# Designing a minibinder against PtsN

The target was the PTS IIA-like nitrogen-regulatory protein PtsN, from unclassified Gammaproteobacteria.

Target sequence: MQLEDILSPERCHCQVNWSSKRRILTNISEIVGDQFSSIEPEPIYDSLMAREQLGSTGLGKGIAIPHCRVASCTRIIGSLITLAEPVDYDAIDGRPVDILFVLIVPEQKSDNHIRTLAKLAELFNDNDLCFTLRQTRSNEDLYNIAITY

Starting binder sequence: MVELTEDQKFQIMVGLRLYASIDGDLDDETIDELYEQVAEELADEWEYIESSVDRMLRIKEIVEDYEEEEEENQ

Folding the sequences together gives this model.
């Protein structure tokens, strides 16, 4: 399973000027809700923020992986975002975040997720790739770099 | 016992948070406790794990064992 199974060019946004956790999650929720008529933005935002309140999804090294389960979701939906300015996200290492990979997940669990999660972990542990993502200035290029990894 | 590098520690944290968060409603305290156990076990096995998929499967197994023990102790 590849990242292209969960991403689309329309859900990849580079160098955006979203300046707070709330704005980031609001904008992502609207992006996803606009693409899927069966999924409303409000439940996405509420679920993403509720998960953040259990503990920040900022993992360190400027990376966050916001995620939530949504009842209307039938397969994993991913979104890859880079920020023009790093944002305070209460990450584990105290550093601001400038790369986010958002995962919206069906409530039914599936072992199909293991290969996707392993690939995502590889991607974020590759410092050269993360540097390339940060330098990317085209949404289409951001998408293509991620899915060919 | 083999000491983990900073990159290896980050790999474990990413893997654990991805798996635990996607499959569970685990809070930070629980994830922190699981991190210590996962890191200890993976440190002993690091040279024998050939792929990221195998590492994630190992994390899955450790988390599932933790959840099973929680149910038995109720």

All structures and binding effects described here were predicted by computation, and none were measured.

## The faces of binder helices 1 and 3

In our computational screen, methionine in place of Phe10 was predicted to weaken binding greatly. In helix 1 of the parent sequence, the best design so far, this ring lay against target Gly60, Lys61 and Asn125. The mutant could not be placed on the target with confidence, suggesting that a flexible chain was a poor substitute for a flat ring. Phe10 stayed.

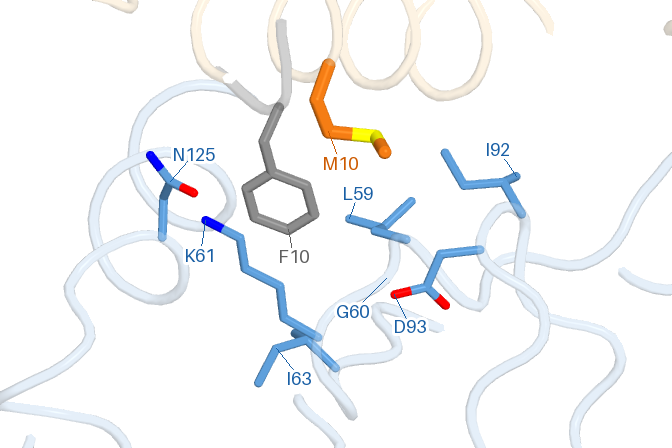
Methionine in place of binder Phe10 near target Gly60, Lys61 and Asn125, with the old side chain gray, the new one orange and target residues blue. These views use one predicted model apiece and draw its polar contacts as dashes; only those that persist from model to model count as bonds in the text.

Modelling of methionine in place of Arg17, also in helix 1, indicated essentially unaltered binding. Arginine had touched target Leu59 and Ile92, close to the like charge of target Arg51. Methionine removed that charge and met target Thr57, Leu59 and His67. However, binder Gln11 lost its hydrogen bond to the backbone of target Asn125, and binder Ile22 left target His67. Gains and losses may have cancelled, and the change was not kept.

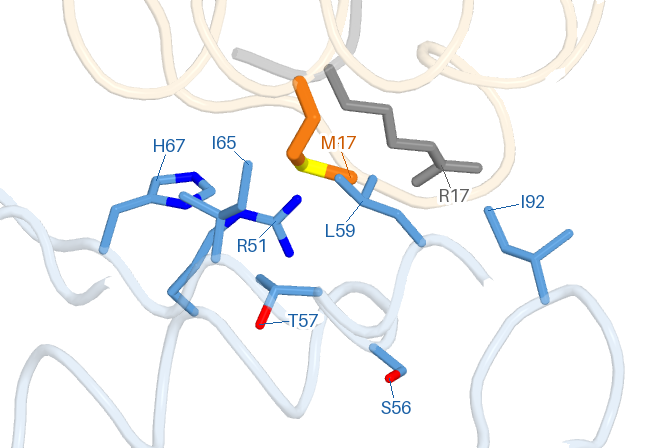
Methionine in place of binder Arg17, with target Arg51, Thr57, Leu59 and His67.

With tryptophan installed in place of Ser52, the binder was expected to be far inferior. This helix 3 serine had fitted against target Ala118 and Glu122, hydrogen bonding to the glutamate. No reliable binding arrangement emerged for the mutant, probably because the indole was too bulky for such a close approach. Serine was retained.

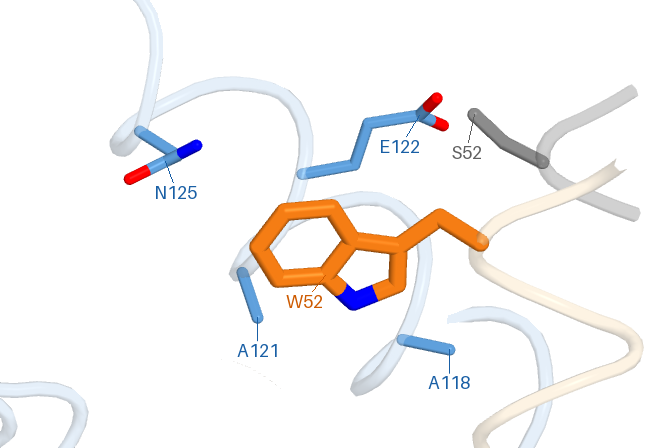
Tryptophan in place of binder Ser52, beside target Ala118 and Glu122.

Glutamine in place of Ile22 was predicted to weaken binding. From the end of helix 1, isoleucine had nestled among target His67, Leu103, Val105 and Leu117, with a backbone hydrogen bond involving target Arg69. Glutamine made no lasting contact, and the binder sat differently. A polar amide seemed ill suited to this largely hydrophobic patch, and the change was dropped.

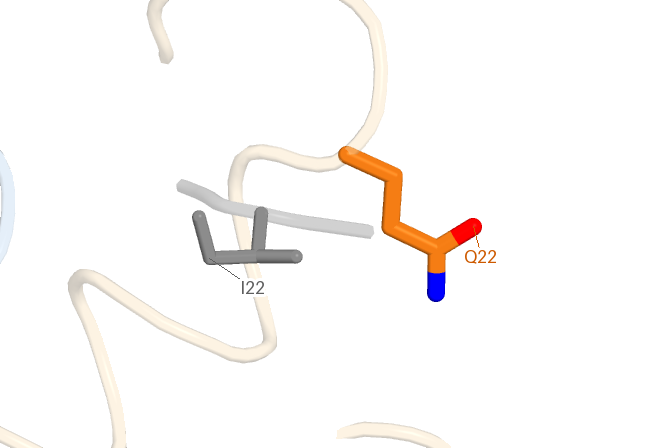
Glutamine in place of binder Ile22, with the old binder laid onto the new pose and no target residue close enough to be drawn.

For valine in place of Met56, the model indicated impaired binding. Methionine had reached from helix 3 to target Ile114, Leu117 and Ala118, whereas the shorter valine missed Leu117. Binder Phe10 also traded target Lys61 and Asn125 for Ile92. Reach appeared to matter here, and β-branched valine is less comfortable in a helix. Met56 remained.

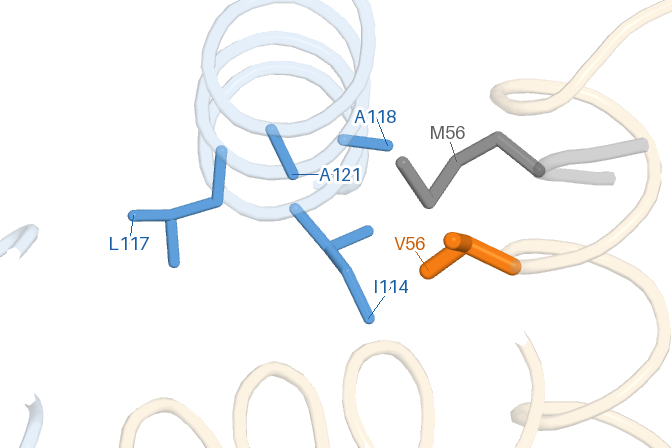
Valine in place of binder Met56, facing target Ile114, Leu117 and Ala118.

With proline in place of Asp7, early in helix 1, the computed result was an inferior binder. The salt bridge to target Lys61 gave way to a backbone hydrogen bond with target Asn125. Meanwhile, binder Gln11 lost its hold on Asn125, and binder Leu18 left target Ala121. Either the missing charge or proline's rigid backbone could have been responsible. Aspartate stayed.

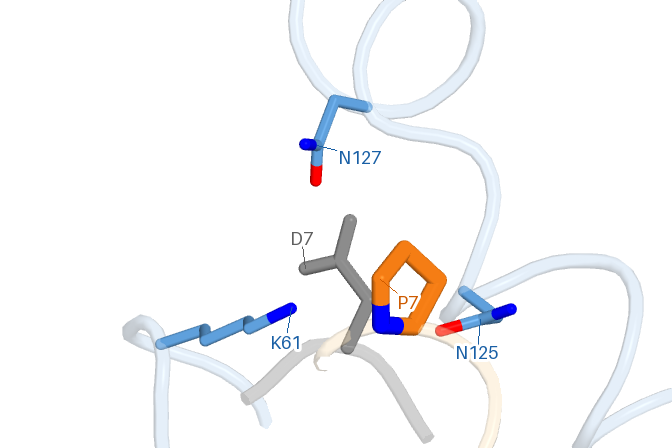
Proline in place of binder Asp7, near target Lys61 and Asn125.

In the screen, isoleucine in place of Leu18 was predicted to weaken binding. Leucine, midway along helix 1, had contacted target Ile65, Leu117, Leu120 and Ala121. Isoleucine kept the first two but exchanged the others for target Leu59 and His67, and binder Gln11 again parted from target Asn125. Since these side chains are isomers, the likely problem was shape, with branching too near the backbone. Leucine was retained.

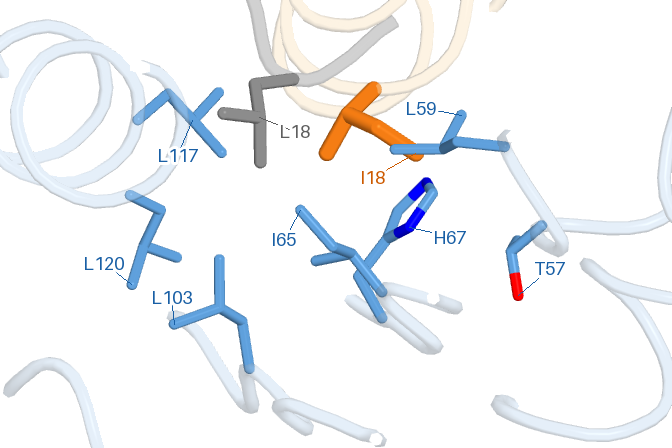
Isoleucine in place of binder Leu18, among target Leu59, Ile65, His67, Leu117 and Leu120.

## Around target Leu59 and Ala121

Modelling of phenylalanine in place of Arg17 indicated improved binding. The ring rested on target Thr57 and Leu59, giving up target Ile92 and removing the positive charge near target Arg51. Methionine had removed that charge too without a net benefit, so the broad, rigid aromatic surface probably mattered. This mutant became the parent sequence.

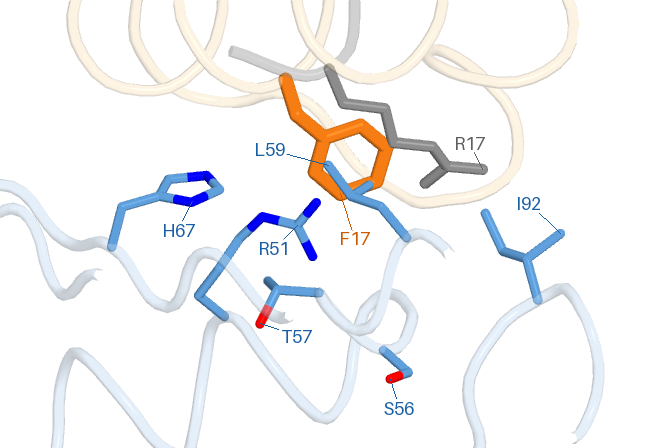
Phenylalanine in place of binder Arg17, with target Arg51, Thr57 and Leu59.

With tyrosine in place of Gly15 and lysine in place of Leu57, the binder was expected to be superior. Glycine had offered no stable contact, while tyrosine reached from helix 1 to target Ala121. In helix 3, lysine only grazed target Ile114, against which leucine had packed. Binder Lys60 gained contact with Ile114 and binder Asp25 paired with target Lys109, although binder Leu18 left target Leu117. Replacing glycine can steady a helix, and lysine tolerates exposure well, but neither change was tested alone. Both were carried forward.

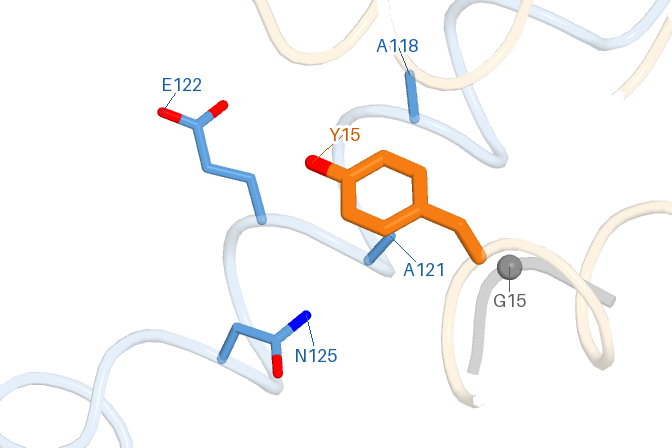
Tyrosine in place of binder Gly15, near target Ala118, Ala121 and Glu122.

## The far end of helix 1 and its neighbours

Tryptophan in place of Ile22 was predicted to weaken binding greatly. The indole touched target His67, Cys68, Arg69, Leu103 and Val105, and the residue made backbone hydrogen bonds with target Arg51 and His67. Yet the binder shifted, pulling its Phe17 off target Thr57 and His67 and its Gln11 off target Asn125. Local contacts seemed to have come at the expense of the overall fit. Together with the glutamine mutant, this pointed to a compact hydrophobic residue, and Ile22 stayed.

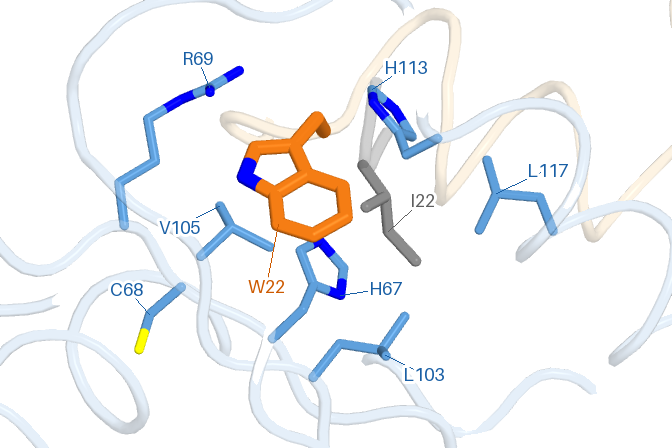
Tryptophan in place of binder Ile22, among target His67, Cys68, Arg69, Leu103 and Val105.

For histidine in place of Tyr19, the model indicated impaired binding. Both rings only brushed target Leu117, so direct contacts explained little. Elsewhere, the salt bridges from binder Asp25 to target Lys109 and from binder Asp28 to target Arg51 disappeared, as did the contact between binder Lys60 and target Ile114. Tyrosine may have helped position the binder indirectly, and it was retained.

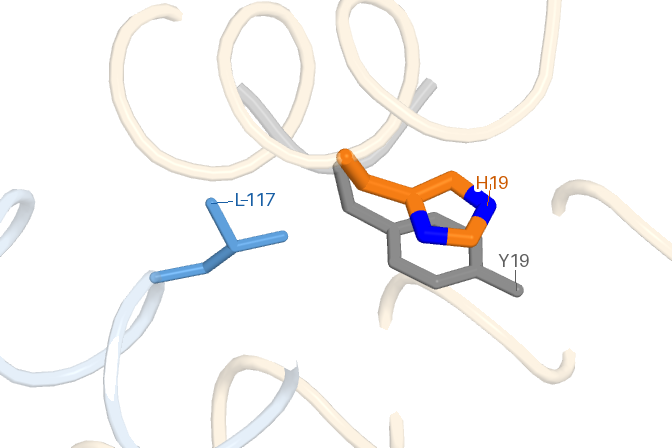
Histidine in place of binder Tyr19, beside target Leu117.

With leucine in place of Phe17 and phenylalanine in place of Met56, the computed result was a far inferior binder. Leucine kept the ring's partners, target Thr57, Leu59 and His67. Phenylalanine kept methionine's partners and added target Ala121. The bridge from binder Asp28 to target Arg51 and the contact of binder Lys60 with target Ile114 were lost, but the contacts hardly explained so large a drop. Neither change could be blamed individually, and both were discarded.

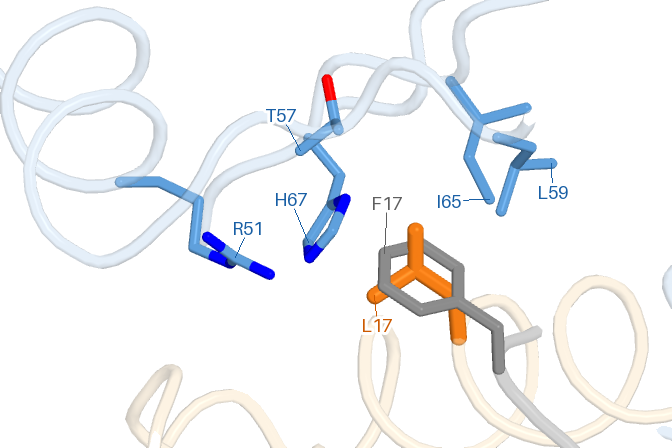
Leucine in place of binder Phe17, facing target Thr57, Leu59 and His67.

In the screen, arginine in place of Tyr19 was predicted to weaken binding. Where tyrosine had skimmed target Leu117, arginine formed a salt bridge with target Asp111. However, binder Asp25, Asp28 and Lys60 lost the same contacts as in the histidine mutant. The new charge pair apparently could not replace the support that tyrosine gave, so the parent sequence stood.

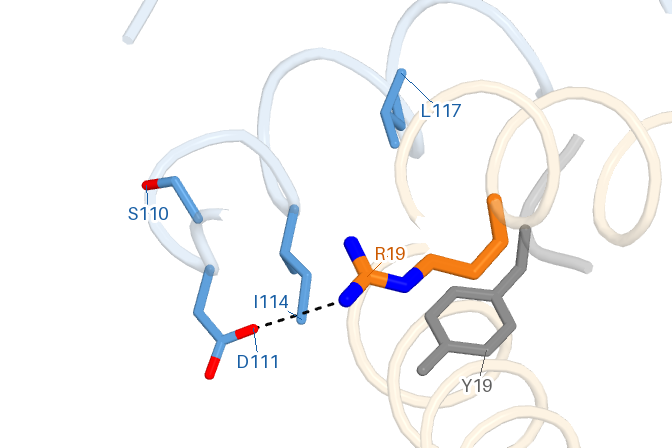
Arginine in place of binder Tyr19, near target Asp111, Ile114 and Leu117.

Modelling of tryptophan in place of Tyr15 together with methionine in place of Phe17 indicated severely impaired binding. Tryptophan still touched target Ala121, and methionine still met target Thr57, Leu59 and His67. Once more, binder Asp25 and Asp28 lost their salt bridges and binder Lys60 left target Ile114. Earlier mutants had suggested that binder position 17 preferred phenylalanine to methionine, but the share due to tryptophan remained unknown. Neither change was kept.

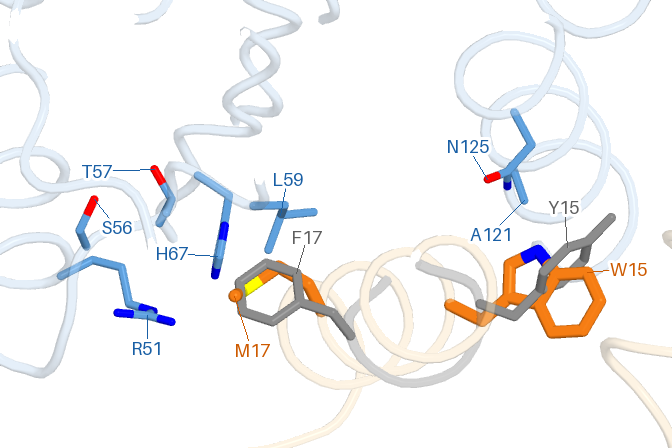
Tryptophan in place of binder Tyr15 and methionine in place of binder Phe17, with target Thr57, Leu59, His67 and Ala121.

## Binder helix 2 and the centre of the interface

With asparagine in place of Asp28, in helix 2, the binder was expected to be superior. The salt bridge to target Arg51 became a hydrogen bond. Asparagine also packed against target Gly55 and hydrogen bonded to the backbone of target Ser56, while its own backbone bonded to that of target Leu54. Unlike a carboxylate, an amide can donate as well as accept hydrogen bonds, which may have suited this exposed backbone. Binder Phe17 and Ile22 also gained target Ile65, and binder Leu18 gained target Phe124. This mutant became the parent sequence.

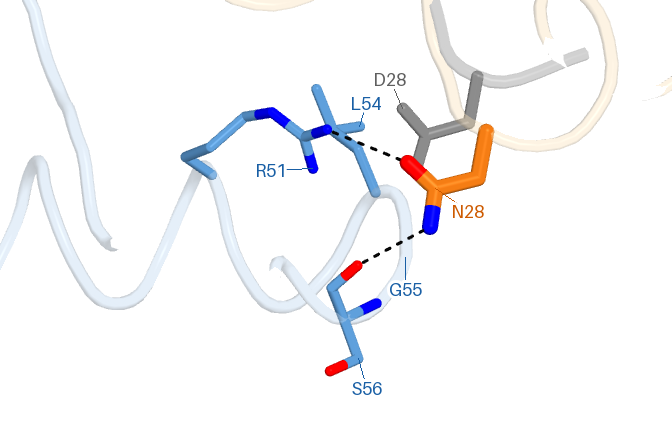
Asparagine in place of binder Asp28, with target Arg51, Leu54, Gly55 and Ser56.

Valine in place of Leu18, combined with arginine in place of Lys60, was predicted to weaken binding greatly. Valine kept target Ile65 but traded Leu120, Ala121 and Phe124 for His67 and Leu117. In helix 3, arginine formed a salt bridge with target Asp111, where lysine had rested on target Ile114. Valine's retreat resembled that of isoleucine, hinting again at a cost of β-branching, although the two changes could not be separated. Both were dropped.

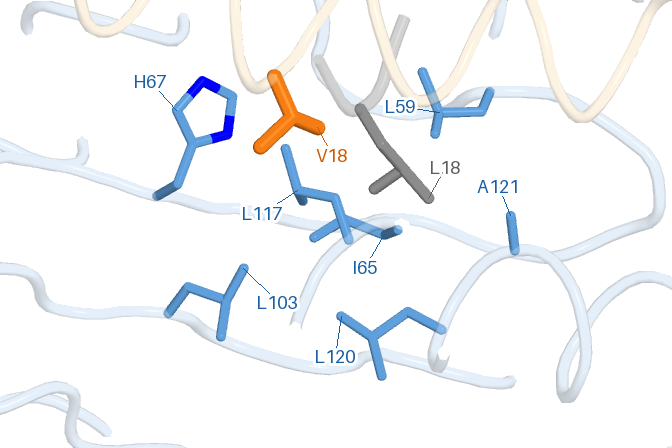
Valine in place of binder Leu18, among target Ile65, His67, Leu117, Leu120 and Ala121.

## The interface as a whole

The best design carried tyrosine in place of Gly15, phenylalanine in place of Arg17, asparagine in place of Asp28 and lysine in place of Leu57. It was predicted to bind far better than the starting binder, and its interface was modelled with confidence.

Final binder sequence: MVELTEDQKFQIMVYLFLYASIDGDLDNETIDELYEQVAEELADEWEYIESSVDRMKRIKEIVEDYEEEEEENQ

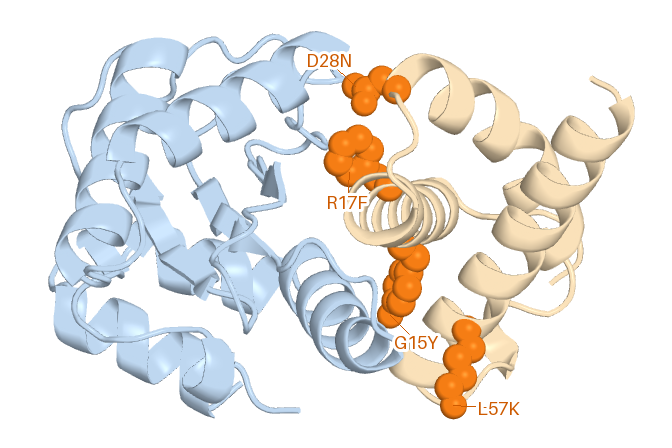
The whole final complex, with the target pale blue, the binder pale orange and side chains that differ from the start as orange spheres.

The predictions favored a well-fitted hydrophobic face on binder helix 1. It needed phenylalanine at position 10 over target Gly60 and Lys61, and another at 17 against target Thr57, Leu59 and His67. Leucine at 18 reached target Leu120, Ala121 and Phe124, while compact isoleucine suited 22, by target His67 and Leu117. Tyrosine was preferred at 19, and Tyr15 and Lys57 were supported as a pair. Binder helix 3 did best with small, polar serine at 52 by target Glu122 and long, flexible methionine at 56 over target Ile114, Leu117 and Ala118.

Around that core, the models favored aspartate at binder position 7 facing target Lys61 and a neutral amide at 28 for the target backbone from Leu54 to Ser56. Binder Asp25 paired with target Arg69 and Lys109, though it was never varied. The changes to avoid were proline at binder position 7, β-branching at 18 or 56, bulk at 22 or 52, a polar amide at 22, and salt bridges to target Asp111 gained at the expense of existing contacts.